# Fitting a minibinder to YbeY

The target is the endoribonuclease YbeY from Planctomycetota, or possibly one domain of it. Its site spans strands, helices and loops, with hydrophobic side chains lying among polar and charged ones.

Target sequence: MKTNKNSPNPNRKISSDIKINLDVRCDVIDFSRRKFADIIKKTTIKFGIKNAVINFAVVDDAEIISINHQFLKKKKITDVISFDLSDSNSDKKVFDIAVNAQLAQKQAEIKKHSGQAEIALYCLHGLLHQLGFDDLTAADAAKMHKTEDKILEEFGYGKVFSGR

Starting minibinder, 65 residues: SRRRARRRVELIIIFLLLLENLEEEGGEEGERKLDAAKRVIREARENDTDDIEAVLREIEEILDQ

Predicted structure:
């Protein structure tokens, strides 16, 4: 009953269409754009999204506070903000994610792991929210962080959340 | 580029303000307005629009319908 893998892909172009845009405005952490794109693309496909544009902005404390102040009416430093710009009439997903590299650098020093690992965690956290995870209850948070660590470990960062 | 990153963040802020207004409306009308506003933001990003005031005016027109 087991089937062989497909023969050579006759079109090579099509099985998924995940476009990742990355704009680095805060460059305190130098990370591999290729490894970043691999994590995001594979995670997005793993959770069933075939057609997406995912926009990341890597920003500092001041820009995150500006975004949070408009939304929460309070000045607040946070690690990641994400939201879904998708058209409800389309199967194309459009996600926007802003991550705080300045906070990531500070947290990595405190936690004694690389800034690259911390920023990868923030990016993945923002993506997982858009893929249906949340962290409002202790049980949901545990599931989300376990998923984050498993993925980050597969990409060589280790268990970034739990390994502190 | 830096200009594109600034425009993306500004559009995020506009979208968050839009969500605050639409949560009070609810129902089918709220959903229609949210979808229309999302389209405006997506198009502004795809076209690399730098007139954020025009984007805001278009969203405000949607909210007033």
């Amino acid at each position: 009953m087991k089937t062989n893998k497909n023969s050579p892909n006759p079109n090579r172009k099509i099985s998924s269409d995940i476009k990742i845009n990355l704009d680095v405005r805060c460059d305190v952490i130098d990370f591999s754009r290729r490894k970043f794109a691999d994590i995001i693309k594979k995670t997005t496909i793993k959770f069933g999204i075939k057609n997406a544009v995912i926009n990341f902005a890597v920003v500092d404390d001041a820009e995150i506070i500006s975004i949070n102040h408009q939304f929460l009416k309070k000045k607040k430093i946070t690690d990641v903000i994400s939201f879904d710009l998708s058209d409800s009439n389309s199967d194309k997903k459009v996600f926007d994610i802003a991550v705080n590299a300045q906070l990531a650098q500070k947290q990595a020093e405190i936690k004694k792991h690389s800034g690259q690992a911390e920023i990868a965690l923030y990016c993945l956290h923002g993506l997982l929210h858009q893929l249906g995870f949340d962290d409002l209850t202790a049980a949901d948070a545990a599931k989300m962080h376990k998923t984050e660590d498993k993925i980050l470990e597969e990409f060589g960062y280790g268990k970034v959340f739990s390994g502190r | 580029s830096r200009r594109r990153a600034r425009r993306r963040v500004e559009l995020i802020i506009i979208f968050l303000l839009l969500l605050e207004n639409l949560e009070e409306e609810g129902g089918e009308e709220g959903e229609r307005k949210l979808d229309a506003a999302k389209r405006v933001i997506r198009e502004a990003r795809e076209n690399d629009t730098d007139d954020i005031e025009a984007v805001l005016r278009e969203i405000e027109e949607i909210l007033d319908q």

All structures and binding effects here are computed, and only experiments could confirm them. Substitutions always refer to the binder.

## 1. Arg8Leu, Ile12Met, Leu16Ala

The starting design has no reliable placement on the target. What happens when its first helix takes Arg8Leu, Ile12Met and Leu16Ala?

Predicted affinity is far higher, and this mutant becomes the best design so far. Leu8 rests on target Asn55, Phe56 and Ala57; Met12 on target Ala57, Ile67, Phe83, Asp96 and Ile97; and Ala16 on target Gln70, Phe71 and Phe83. Together they probably form a better-fitting hydrophobic face, though none can be credited alone.

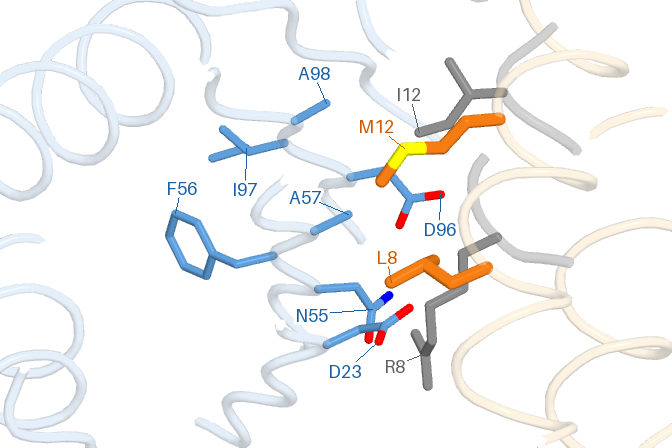
Ile12Met and Arg8Leu near target Asn55, Ala57 and Ile97, with old side chains gray, new ones orange and target residues blue. These views use one predicted model apiece and draw its polar contacts as dashes; the text follows the consensus of the predictions, so the two can differ.

## 2. Ala5Ile, Ile13Glu, Glu20Ser

Binder Ala5, in a loop, touches target Asp23. In the first helix, Ile13 meets target Ser66 and Ile67, and Glu20 forms a salt bridge with target Lys73. How do Ala5Ile, Ile13Glu and Glu20Ser fare?

They are predicted to be advantageous and are carried forward. Ile5 and Glu13 keep the old neighbors, Glu13 adds a hydrogen bond to target Ser66, and Ser20 trades the bridge for contact with target Phe71. The new bond may contribute, but its effect is not isolated.

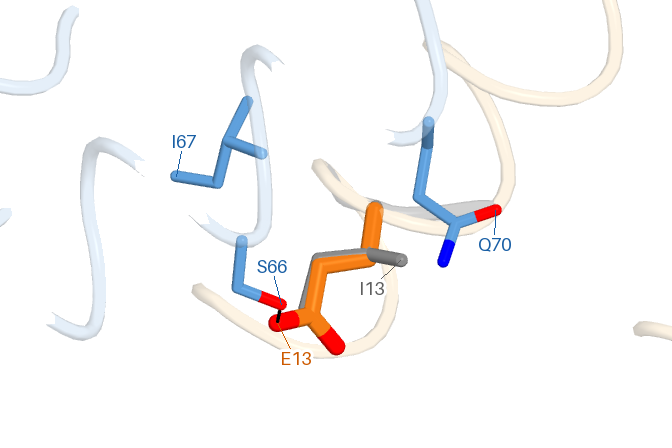
Ile13Glu beside target Ser66, Ile67 and Gln70.

## 3. Ile5Glu, Leu17Val, Arg42Ser

Binder Ile5 touches target Asp23, and Leu17 grazes target Gln70. From the second helix, Arg42 hydrogen-bonds to the target's Leu85 backbone, pairs with its Asp87 and contacts its Val94. What follows from Ile5Glu, Leu17Val and Arg42Ser?

The mutant ranks far lower. Val17 meets target Gln70, but Glu5 sits by the like-charged target Asp23, and Ser42 only brushes target Leu85. Repulsion and lost anchoring could both matter, despite a new bridge from binder Arg39 to target Asp87.

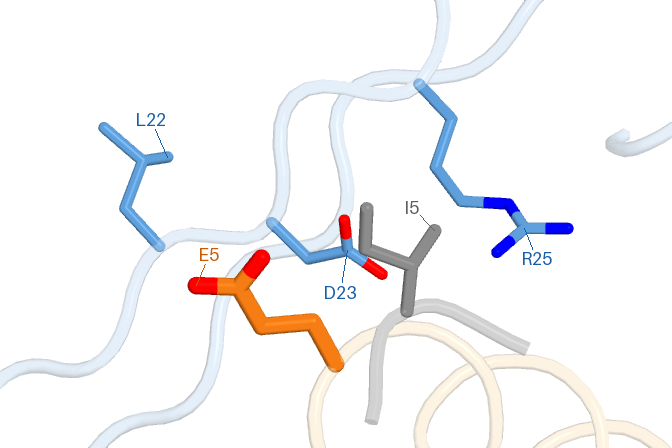
Ile5Glu near target Leu22, Asp23 and Arg25.

## 4. Phe15Asn, Ile41Leu, Arg45Asn

Binder Phe15 covers target Phe83 and Leu85, Ile41 touches that same leucine, and Arg45 pairs with target Asp96. What do Phe15Asn, Ile41Leu and Arg45Asn do?

They are predicted to be very damaging. Leu41 keeps its contact, but Asn15 loses target Leu85 and neutral Asn45 cannot form the salt bridge. Either loss may contribute.

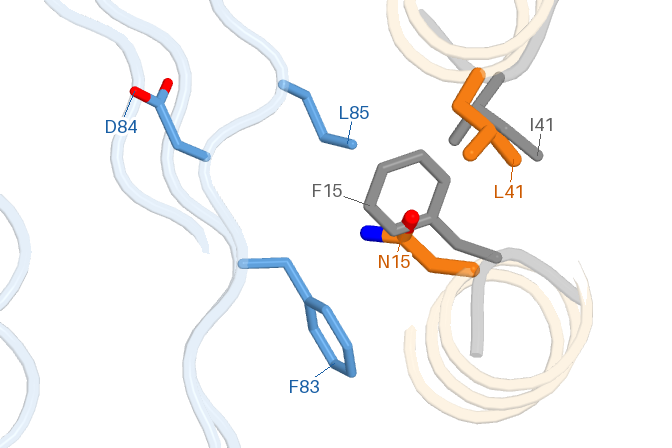
Phe15Asn and Ile41Leu by target Phe83, Asp84 and Leu85.

## 5. Leu8Gln

Binder Leu8 lies against the target's strand residues Asn55 and Ala57. How does the polar substitution Leu8Gln compare?

Predicted affinity is lower, so leucine stays. Gln8 touches target Asp23 and Asn55, leaving Ala57, while binder Met12 loses target Phe83. These shifts alone do not establish the cause.

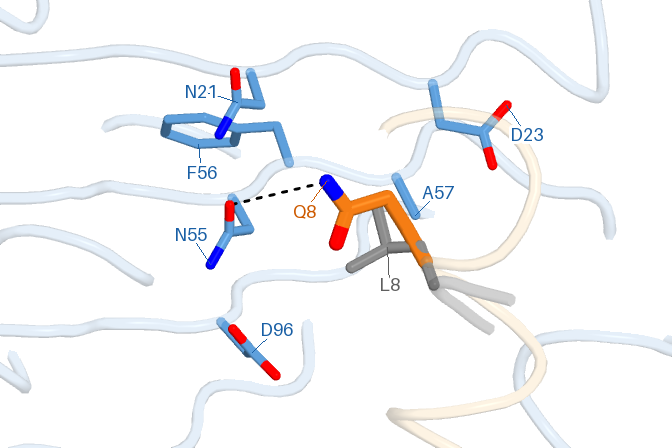
Leu8Gln among target Asp23, Asn55 and Ala57.

## 6. Ser20Glu

Binder Ser20 contacts target Phe71. What if Ser20Glu restores the starting residue?

The ranking hardly moves, and serine is retained. Glu20 meets target Gln70 without recovering its earlier salt bridge, suggesting that serine was not essential to the second mutant's gain.

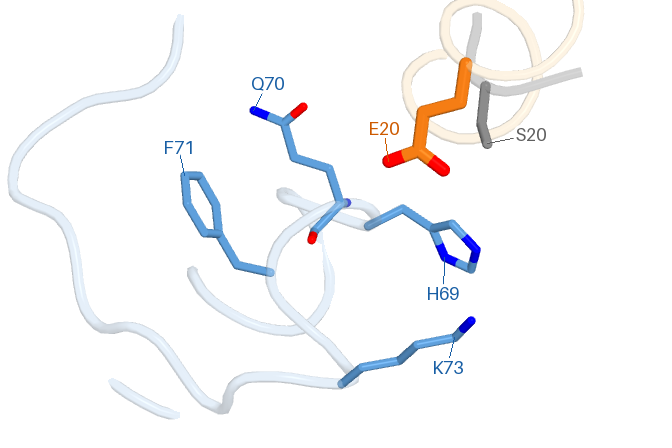
Ser20Glu near target Gln70, Phe71 and Lys73.

## 7. Arg4Ser

Binder Arg4, in the opening loop, just skims target Asp23. Does Arg4Ser matter?

It is predicted to be tolerated, without gain, and is not kept. Ser4 makes no lasting contact, so the arginine probably contributes little.

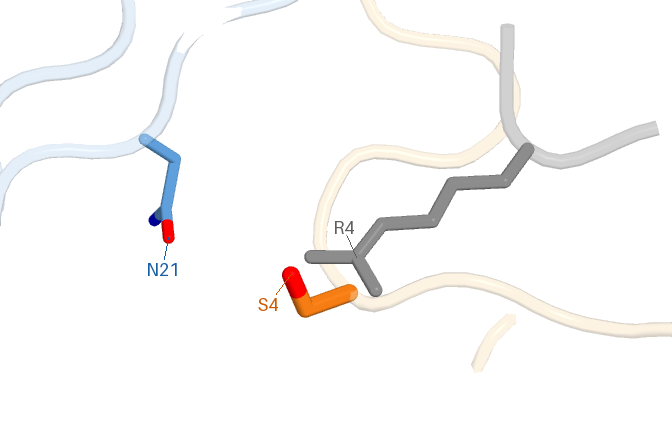
Arg4Ser near target Asn21, with the old binder overlaid on the new pose.

## 8. Leu8Glu

Return to binder Leu8, on target Asn55 and Ala57. What does a negative charge, Leu8Glu, bring?

Predicted affinity is about unchanged, and leucine remains. Glu8 touches target Asn55 and makes a backbone hydrogen bond with target Asp23, despite their like charges. Binder Glu10 also nears that aspartate and gains a bridge to target Arg25. The new bonds may offset the repulsion and the packing lost by binder Met12 and Arg42.

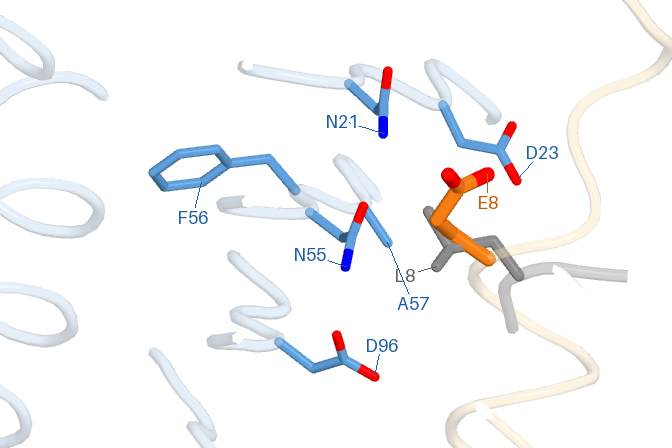
Leu8Glu among target Asp23, Asn55 and Ala57.

## 9. Ile5Asn, Ala16Ile, Ser20Gln

Binder Ile5 meets target Asp23, Ala16 nestles against target Gln70, Phe71 and Phe83, and Ser20 touches target Phe71. Where do Ile5Asn, Ala16Ile and Ser20Gln lead?

They are expected to hurt greatly. Asn5 moves to target Asn21, Gln20 to target Gln70, and Ile16 lies on target Ile67, His69 and Phe83. Binder Leu19 loses target Phe83, so the branched isoleucine may be displacing the helix.

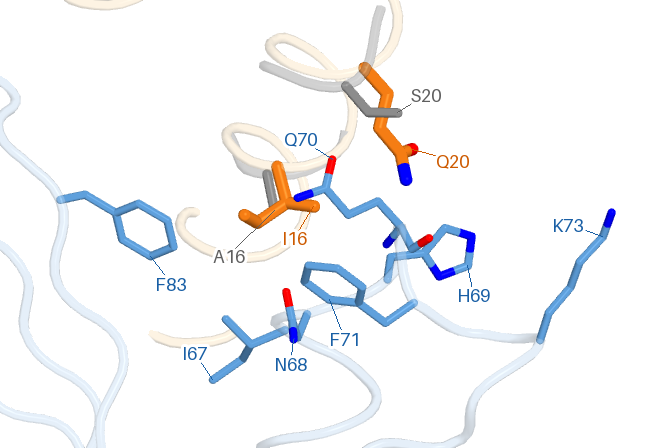
Ala16Ile and Ser20Gln by target Ile67, His69, Gln70 and Phe83.

## 10. Arg45Lys

Binder Arg45 forms a salt bridge with target Asp96. Does Arg45Lys, which preserves the charge, make a difference?

It is expected to help, giving a new best design so far. Lys45 keeps the bridge and also packs against the aspartate, perhaps because its slimmer tip fits more closely.

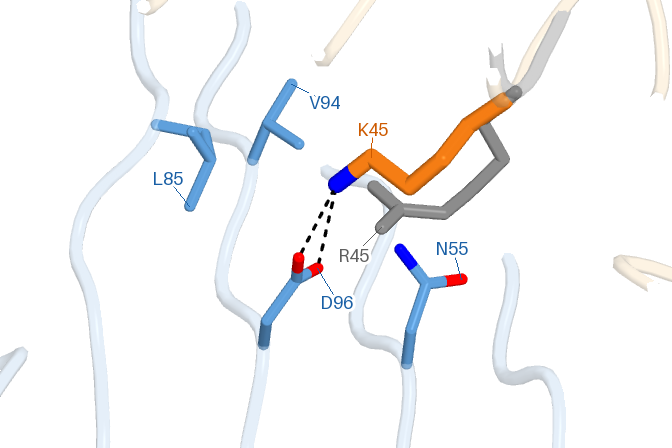
Arg45Lys near target Leu85, Val94 and Asp96.

## 11. Leu17Tyr

Binder Leu17 makes only glancing contact with target Gln70. What comes of the larger ring in Leu17Tyr?

The mutant ranks about level and is set aside. Tyr17 rests on the glutamine, but this probably peripheral contact seems to add little.

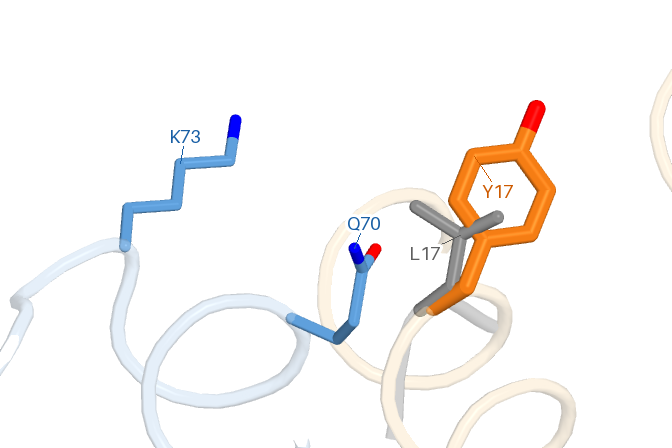
Leu17Tyr beside target Gln70 and Lys73.

## 12. Arg3Glu, Ala16Leu, Leu19Val

Binder Arg3 lies near the like-charged target Lys19. Binder Ala16 and Leu19 share target Phe71 and Phe83, with the alanine also on target Gln70. How do Arg3Glu, Ala16Leu and Leu19Val perform?

The mutant ranks far lower and cannot be placed reliably. Crowding at position 16 or shorter reach at 19 is plausible, but there are no contacts to check.

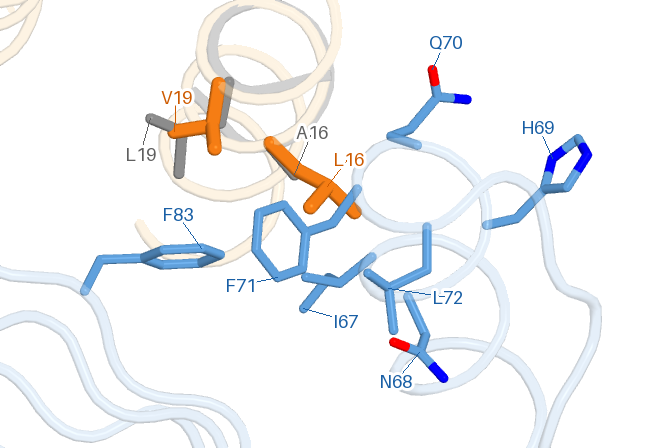
Ala16Leu and Leu19Val, overlaid on the earlier design's pose, near target Gln70, Phe71 and Phe83.

## 13. Arg3Asn

What if Arg3Asn alone removes the loop's positive charge near target Lys19?

Predicted affinity stays much the same, and arginine is kept. Asn3 forms a backbone-to-backbone hydrogen bond with target Leu22, but this loop may be too flexible to profit.

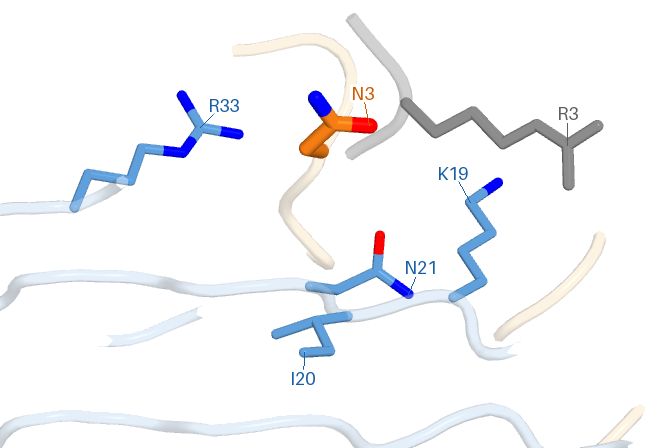
Arg3Asn near target Lys19, Asn21 and Arg33.

## 14. Met12Leu, Glu13Tyr, Ser20Tyr

Binder Met12 sits among target Ala57, Ile67, Phe83 and Asp96 through Ala98. Glu13 bonds to target Ser66, while Ser20 now only brushes target Gln70, Phe71 and Lys73. What about Met12Leu, Glu13Tyr and Ser20Tyr?

They are predicted to be severely damaging, leaving no dependable pose. Leucine may lack methionine's flexible reach, or the tyrosines may crowd the target helix; the effects cannot be separated.

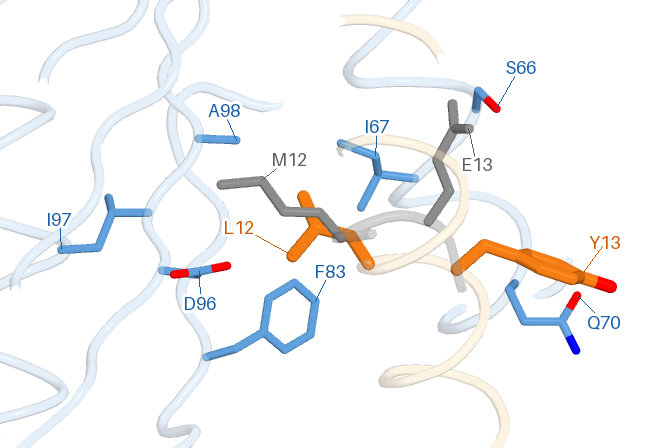
Met12Leu and Glu13Tyr with target Ser66, Ile67, Phe83 and Ile97.

## 15. Glu31Arg

Binder Glu31, in the second helix, has no persistent target partner. Does reversing its charge with Glu31Arg register?

The substitution is predicted to be neutral and is not adopted. Arg31 finds no steady partner either, which likely explains the indifference.

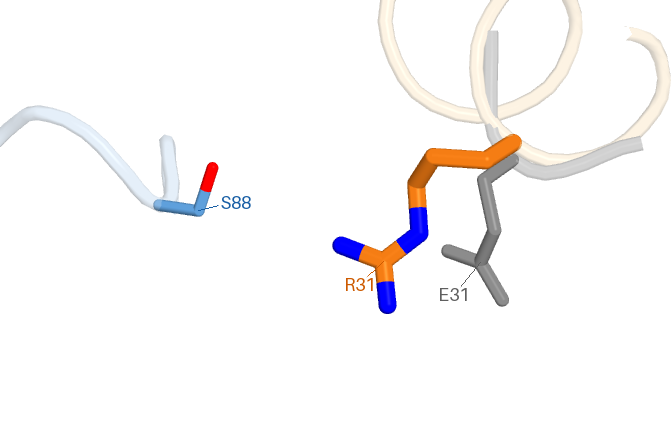
Glu31Arg with target Ser88.

## 16. Glu13Leu, Phe15Tyr, Lys45Arg

Binder Glu13 bonds to target Ser66, Phe15 covers target Phe83 and Leu85, and Lys45 pairs with target Asp96. How do Glu13Leu, Phe15Tyr and Lys45Arg balance out?

Predicted affinity is much lower. Tyr15 adds a hydrogen bond to the target's Asp84 backbone, but Leu13 loses the serine bond and binder Ala16 loses target Phe83. Arg45 keeps only the bridge and already ranks below lysine, so it probably accounts for part of the drop.

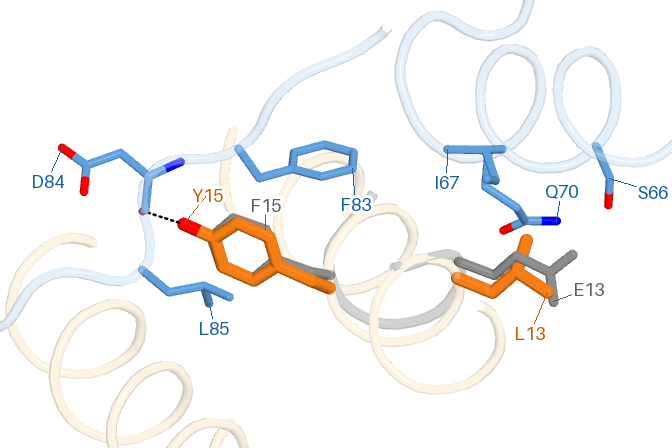
Phe15Tyr and Glu13Leu by target Ser66, Phe83, Asp84 and Leu85.

## 17. Glu29Lys

Binder Glu29, in the second helix, lacks stable contact with the target. What does Glu29Lys change?

The ranking is essentially the same, and glutamate stays. Lys29 is also unengaged, probably too distant to matter.

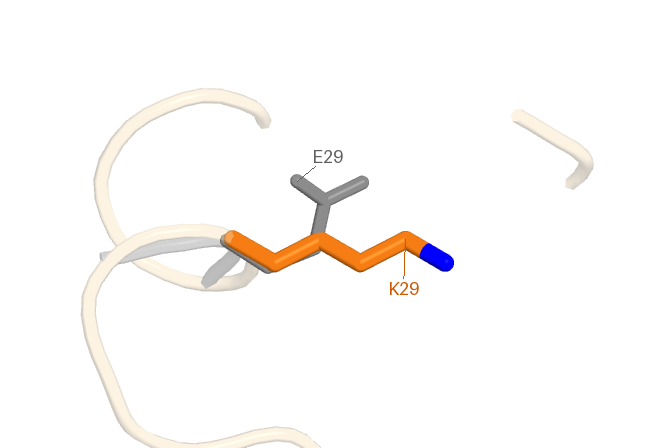
Glu29Lys, with no target residue close enough to draw.

## What this target wants

The best design overall is the tenth mutant, which ranks far above the start and has a confidently predicted interface. It carries Ala5Ile, Arg8Leu, Ile12Met, Ile13Glu, Leu16Ala, Glu20Ser and Arg45Lys.

Final sequence: SRRRIRRLVELMEIFALLLSNLEEEGGEEGERKLDAAKRVIREAKENDTDDIEAVLREIEEILDQ

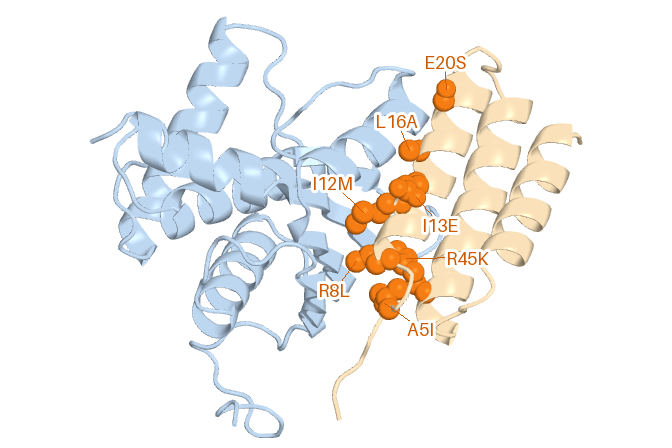
The final complex, with the target pale blue, the binder pale orange and side chains that differ from the start as orange spheres.

The predictions favor a largely hydrophobic face on the binder's first helix: flexible Met12 among target Ala57, Ile67 and Phe83, aromatic Phe15 over target Phe83 and Leu85, and small Ala16 with Leu19 against target Phe71 and Phe83. Binder Glu13 supplies a hydrogen bond to target Ser66. At position 8, leucine and glutamate both fare better than glutamine.

On the second helix, they favor positive side chains facing target aspartates: Arg42 at Asp87, and lysine over arginine at position 45 for Asp96. The single substitutions at binder positions 3, 4, 17, 20, 29 and 31 make little predicted difference.

The predictions argue against bulk at position 16, hydrophobic replacements for Glu13, and short polar residues at 15, 42 or 45, although each of these warnings rests on mutants with several substitutions.